Scientist: The target is a multi-ubiquitin domain-containing protein from Sulfurimonadaceae.

Target sequence: MSQDHVKGHLDDAPGQNKEYSIVINGVQVVVDQHKLCYKDILQLQNLPYDANNPYIVKYDRGHGNAEGSMDPSDCIPIKDGMVFNVTPTNKS

Starting nanobody, numbered sequentially along the chain: QVQLQESGGGLVQAGGSLRLTCALSERTLGNYILGWFRQPPGKEREFVASLAWLYGTTHYTDSVKGRFTISRDNAENTLYLQMNSLKTEDTAVYYCAATTSFKIRNIERYAYWGQGTQVTVSS

Predicted complex (target, then binder):
């Protein structure tokens, strides 16, 4: 990996091969996107999307120690060590 | 086994538009992520955009964001790349490809590739 790049220069862009190690429901997952969407999290967990009974996706340890919940249309920036908790709704 | 076939390439003036099509042989794409890559003259093949087939989430490389749109037609089993505001720097052979990995920029994770279609943007 090159470490001497400046944005907008001819060198290889840093971060094109950047990988992020995140934790989803206690399991380590490696991805290479700067952002992940709610539905990406579901796909990584092999979970269905149902607009009437959507899974609850919460995150912690985001940028600046951000924490919160994702709506089904949300995409958020990720970082190494970010933690996601995915739980079903208690409604049927 | 996913077979991929690109079409829609050609010669276009800078500022113009072009729509690439990737026909997919397999109906059961499930958790596949479809990607568009391009290889400019004399350069390595690079990631352009991806679409996760199951839920339709998309990701783009920064240089095409706002100009290119990846989309799909589920009934026709077809992936598209709409390229607007084309620049000479977009000149490349464009490839569609398929992976099940969320390392979407990693060319080595894509097991299935089309033959490529040439896009040439003239000034």
């Amino acid at each position: 990996m090159s470490q001497d790049h400046v944005k907008g220069h001819l060198d290889d862009a840093p971060g094109q091969n950047k990988e992020y190690s995140i934790v989803i429901n206690g399991v380590q997952v490696v991805v290479d996107q700067h952002k992940l969407c709610y539905k990406d999290i579901l796909q990584l967990q092999n979970l269905p999307y149902d607009a009437n009974n959507p899974y609850i996706v919460k995150y912690d340890r985001g940028h600046g120690n951000a924490e919160g919940s994702m709506d089904p249309s949300d995409c958020i920036p990720i970082k190494d060590g970010m933690v996601f908790n995915v739980t079903p709704t208690n409604k049927s | 086994q996913v077979q991929l076939q690109e079409s829609g390439g050609g010669l276009v003036q800078a500022g113009g538009s072009l729509r690439l099509t990737c026909a997919l042989s397999e109906r059961t794409l499930g958790n596949y992520i479809l990607g568009w890559f391009r290889q400019p003259p004399g350069k390595e093949r690079e990631f352009v955009a991806s679409l996760a087939w199951l839920y339709g989430t998309t990701h783009y490389t920064d240089s095409v964001k706002g100009r290119f749109t990846i989309s799909r037609d589920n009934a026709e089993n077809t992936l598209y790349l709409q390229m607007n505001s084309l620049k000479t720097e977009d000149t490349a052979v464009y490839y569609c490809a398929a992976t099940t990995s969320f390392k979407i920029r990693n060319i080595e994770r894509y097991a299935y590739w089309g033959q490529g279609t040439q896009v040439t943007v003239s000034s």

Colleague: All structures and binding outcomes here come from computation rather than measurement.

Scientist: What happens with F102R, R105S and N106I in the binder's CDR3?

Colleague: Predicted binding is greatly reduced. F102 originally lies against the target's V31, D40, Q43 and L44, while R105 contacts target D32 and N106 grazes it. The mutant cannot be placed reliably, but arginine may suit that partly hydrophobic patch poorly. The starting sequence remains the working design.

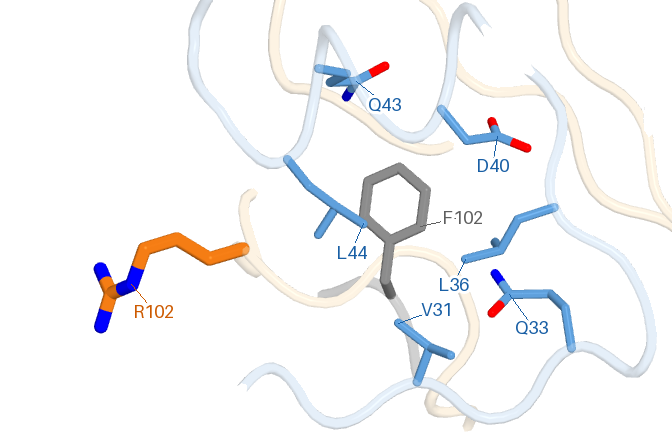
F102R, overlaid on the earlier pose near target V31, D40 and L44, with the old side chain gray, the new orange and target residues blue. Each close-up shows one of several predicted models, with close polar atoms joined by dashes; a bond that most other predictions lack is treated as absent in the text.

Scientist: What about L54A and Y55W in CDR2, with F102Y?

Colleague: This mutant ranks better and becomes the working design. A54 and W55 gain backbone hydrogen bonds to target Q43. The larger ring at 55 loses a hydrogen bond to target Y49 but extends to the target's L42, P48, D50 and Y55. Y102 keeps its old contacts, reaches target L36 and hydrogen-bonds to D40, presumably through its new hydroxyl. Any of these substitutions could contribute.

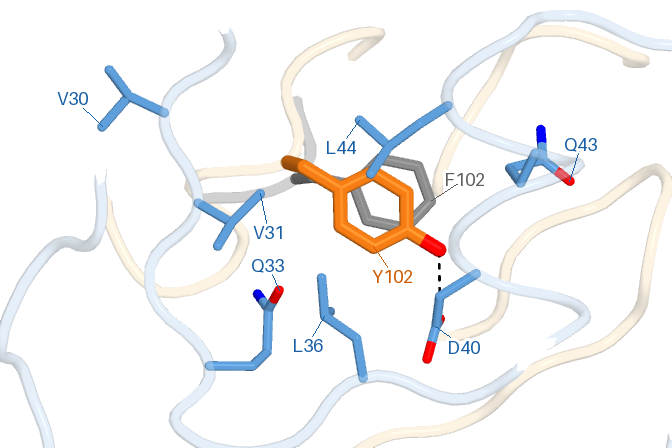
F102Y beside target V31, L36, D40 and L44.

Scientist: From there, how do W55L and I104D fare?

Colleague: They are predicted to be very damaging, and no dependable pose emerges. Leucine probably covers less surface than tryptophan, and aspartate at 104 might repel the target's neighboring D32.

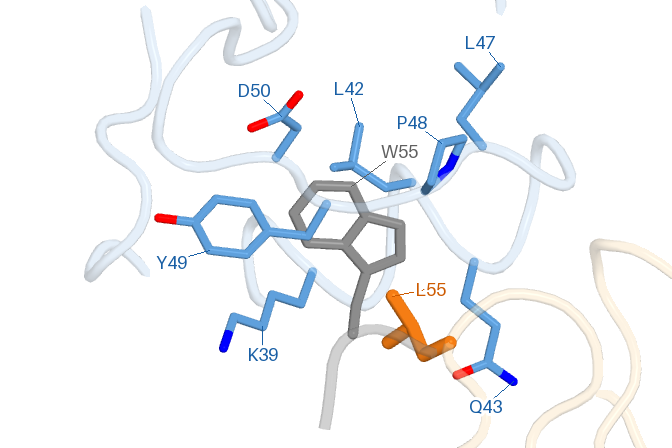
W55L among target K39, L42, Q43 and Y49.

Scientist: And N31Y in CDR1, with W55M?

Colleague: Predicted affinity decreases sharply. Y31 adds a hydrogen bond to the backbone of target N46, but M55 lacks tryptophan's bonds to target Q43 and L47 and its reach to D50 and Y55. Those losses may outweigh the gain.

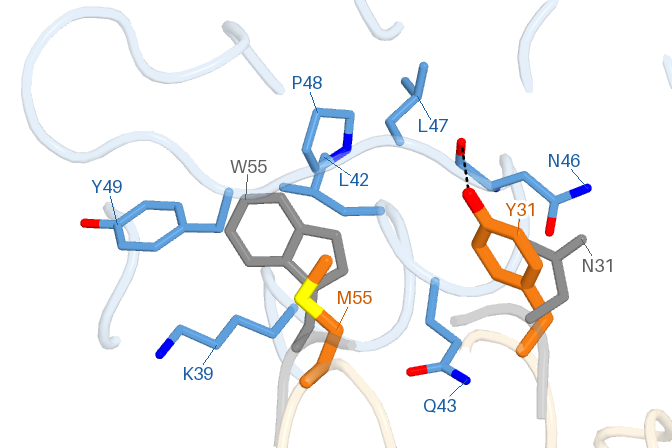
W55M and N31Y near target Q43, N46 and L47.

Scientist: What do H59S, Y102F and K103R do?

Colleague: The mutant ranks far worse. The pose moves, S59 loses histidine's contacts with target Q33 and D40, and F102 has no hydroxyl to offer D40. R103 preserves the salt bridge to target E19, so the losses around D40 seem the likelier cause.

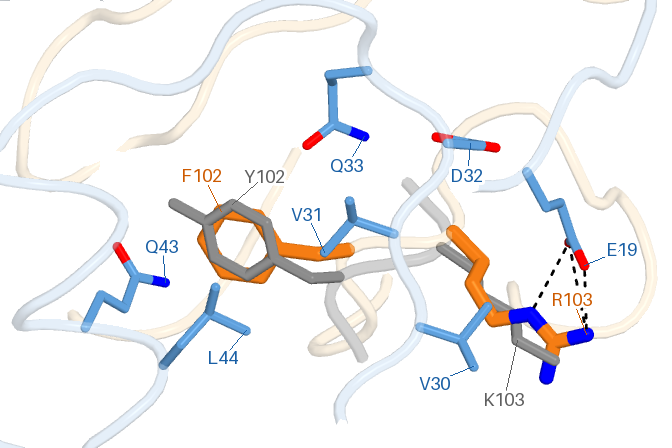
Y102F and K103R with target E19, V30 and V31.

Scientist: Suppose Y102F comes with Y32F and T57I.

Colleague: Predicted binding is much reduced, with no trustworthy pose. Binder Y32 only brushes target Q43, but T57 and Y102 both hydrogen-bond to target D40. Removing their hydroxyls plausibly leaves that carboxylate short of partners.

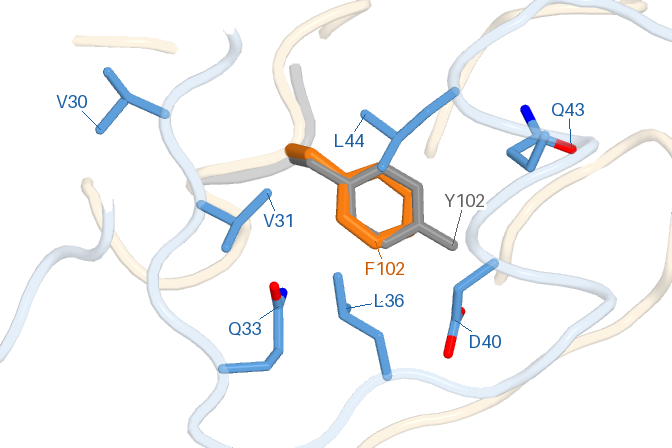
Y102F near target L36, D40 and Q43.

Scientist: How about W55G and T57E?

Colleague: That pair ranks far worse, and its placement is uncertain. Glycine removes the entire ring, while glutamate would bring a negative charge close to target D40; either could hurt.

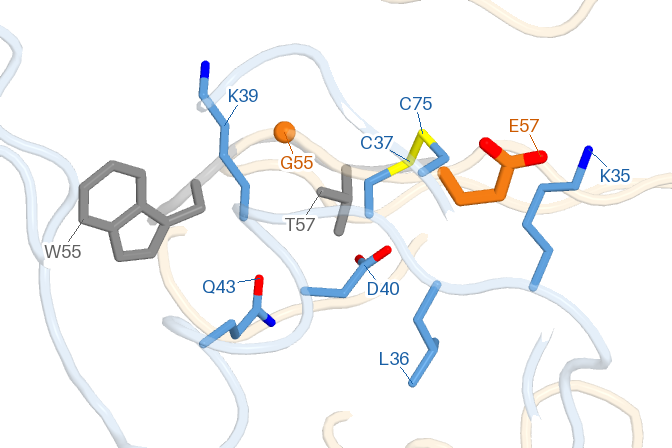
W55G and T57E with target K39, D40 and Q43.

Scientist: What follows from A54L and Y102V?

Colleague: A large decrease in predicted affinity. Without a reliable pose, I can only infer that valine is too short to replace tyrosine against target L36 and D40, and that leucine may disturb the backbone bond to target Q43.

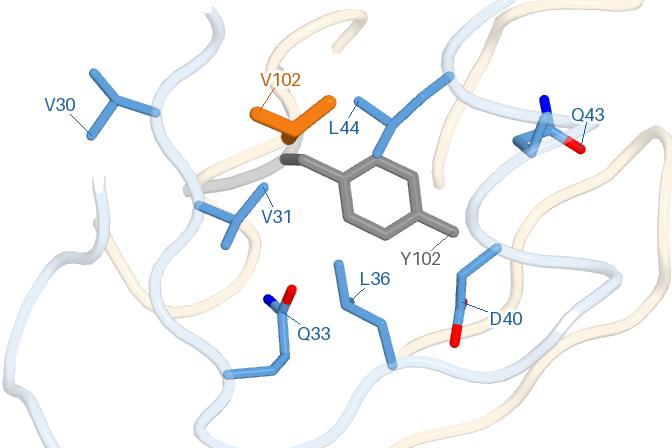
Y102V, overlaid on the earlier pose, near target V31, L36 and D40.

Scientist: And W55N with I107W?

Colleague: Predicted binding is strongly reduced. In a shifted pose, N55 contacts only target K39, giving up the broad surface that tryptophan covers. Binder position 107 makes no lasting contact before or after, so its new ring offers no evident compensation.

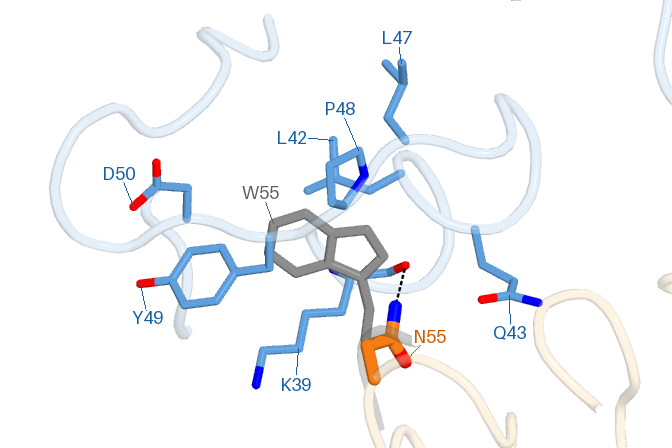
W55N beside target K39, L42 and Y49.

Scientist: Where do G30S, A54R and W55F rank?

Colleague: Far worse than the working design. S30 keeps a backbone bond to target Q43, but R54 trades its own for contact with target N46. F55 covers less surface and loses the bonds to target Q43 and L47. Phenylalanine has no ring NH to donate, so aromaticity alone may not suffice.

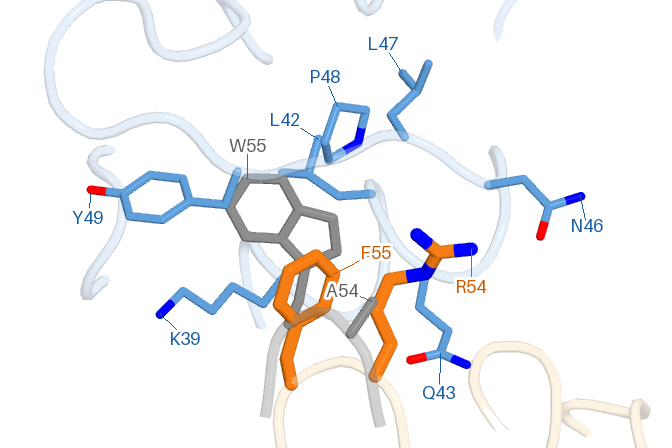
W55F and A54R near target Q43, N46 and L47.

Scientist: What if A52T accompanies W55M?

Colleague: Predicted affinity decreases. T52 still rests against target Q43, but M55 again loses the bond to target L47. Binder positions 30, 54 and 55 also lose their backbone bonds to Q43, which a new one from binder N31 apparently cannot offset.

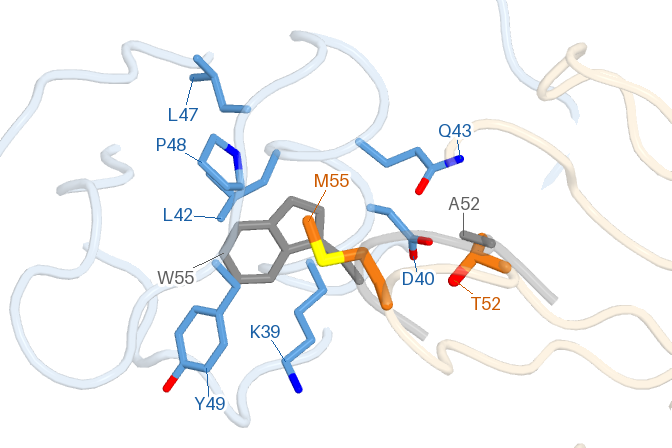
W55M and A52T with target L42, Q43 and Y49.

Scientist: How do R105Y and R109S fare?

Colleague: Predicted binding is improved, and both enter the working design. Y105 keeps the backbone bond to target D32 and also lies against Q33. As the pose adjusts, binder N106 gains a backbone bond to D32, though binder H59 loses its bond to target D40. Position 109 has no steady contact either way, so the fit around 105 is a plausible, unproven explanation.

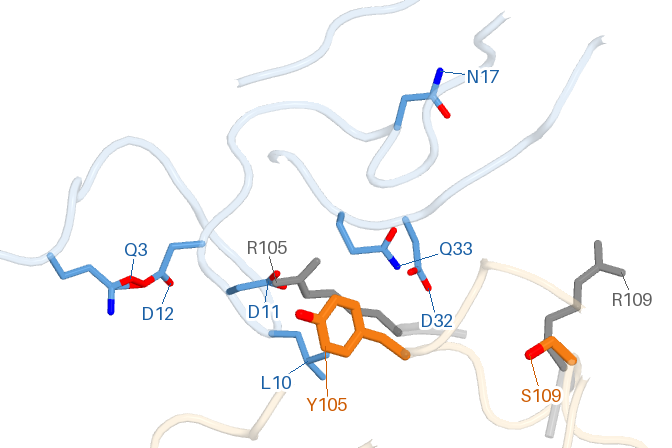
R105Y and R109S with target L10, D32 and Q33.

Scientist: On that background, what about A52I, Y102W and Y105F?

Colleague: Together they are predicted to be highly damaging. I52 makes only glancing contact, and W102 loses the hydrogen bond to target D40, although F105 keeps its contacts and adds target P14. The pose changes, and binder A54 and W55 lose their backbone bonds to target Q43. Extra bulk may be unseating CDR2.

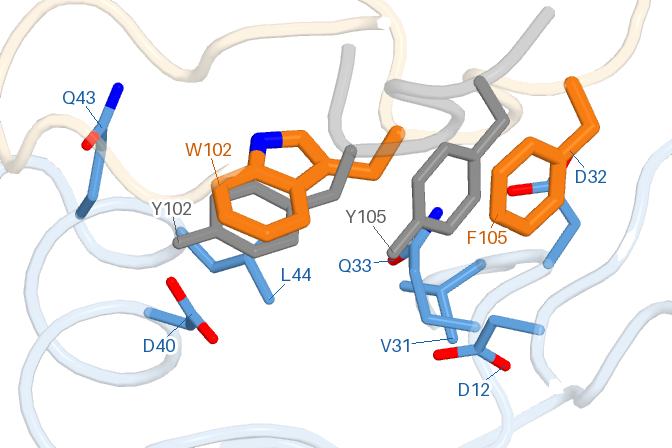
Y102W and Y105F near target D32, Q33 and D40.

Scientist: And A54H, Y102V and N106H?

Colleague: This mutant ranks far worse and has no credible pose to interpret. It replaces the ring at 102 and two residues whose backbones bond to target Q43 and D32, so the cause is unresolved.

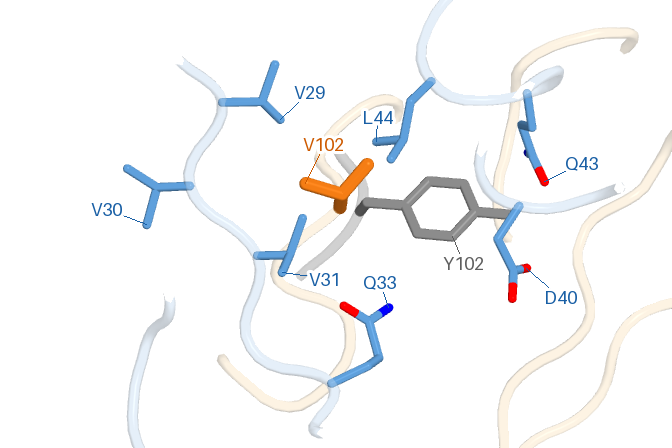
Y102V beside target V31, D40 and L44.

Scientist: What do H59N and Y105L do?

Colleague: Predicted binding is essentially unchanged, so the working design stays. The pose shifts, and contact with target Q33 fades at binder positions 59, 102 and 105, while L105 retains the backbone bond to target D32. Some packing against Q33 therefore seems dispensable.

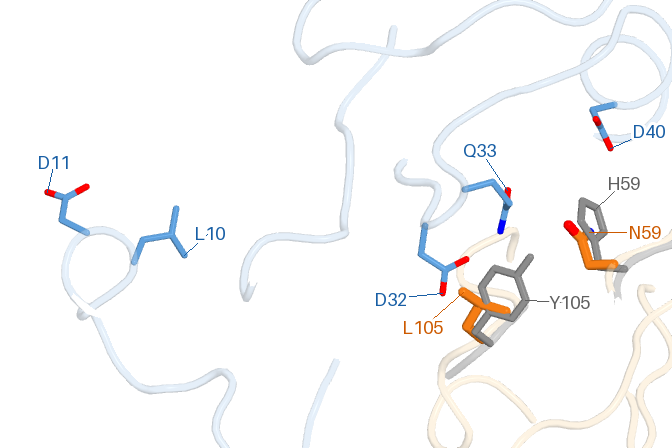
Y105L and H59N with target D32, Q33 and D40.

Scientist: How about Y102G and Y105N?

Colleague: Predicted affinity decreases steeply. G102 retains only a backbone bond to target Q33. In the altered pose, N105 adds a hydrogen bond to target D32 and binder K103 gains contacts, but these apparently cannot replace the lost packing.

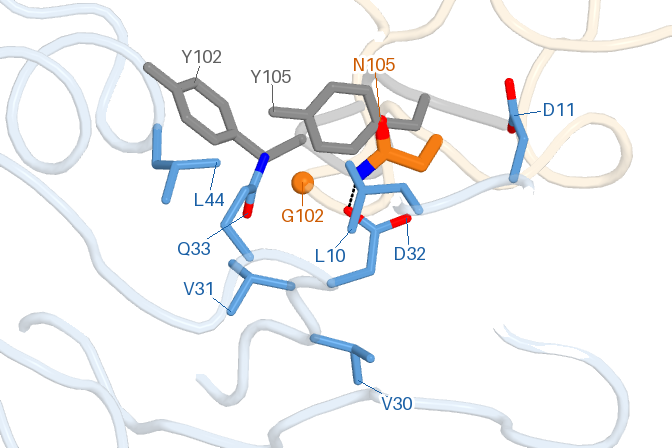
Y102G and Y105N near target V31, D32 and Q33.

Scientist: Which design is best overall?

Colleague: The one carrying L54A, Y55W, F102Y, R105Y and R109S, which ranks far better than the start and has a confidently predicted interface.

Its sequence is: QVQLQESGGGLVQAGGSLRLTCALSERTLGNYILGWFRQPPGKEREFVASLAWAWGTTHYTDSVKGRFTISRDNAENTLYLQMNSLKTEDTAVYYCAATTSYKIYNIESYAYWGQGTQVTVSS

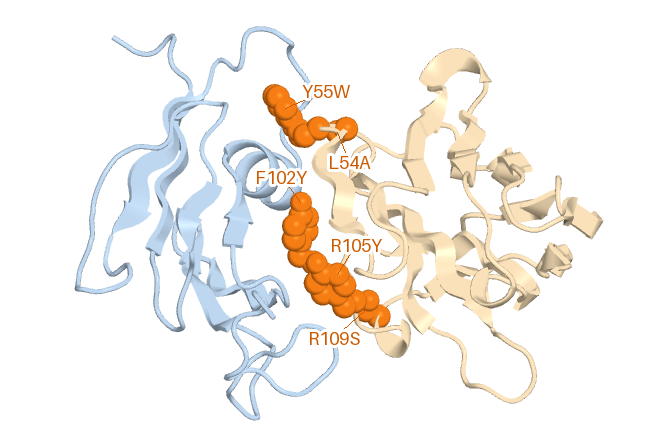
The final complex, with the target pale blue, the binder pale orange and side chains that differ from the start as orange spheres.

Scientist: What does this target want from a binder?

Colleague: The predictions favor two aromatic anchors that also form hydrogen bonds. Tryptophan at binder position 55 spans the target's K39, L42, Q43, P48 and Y49 and bonds to the L47 backbone. Tyrosine at 102 covers target V31, L36 and L44 and bonds to D40, as does binder T57.

Around them, the favored design has alanines at 52 and 54 beside target Q43, a positive side chain at 103 for target E19, and CDR3 backbone bonds to target D32. Binder position 105 appears to accept tyrosine or leucine, and 59 histidine or asparagine.

The predictions argue against replacing either anchor, adding bulk at 52 or 54, removing the hydroxyls that meet target D40, or placing acidic side chains near target D32 or D40. Since every mutant combines substitutions, each of these preferences is an inference.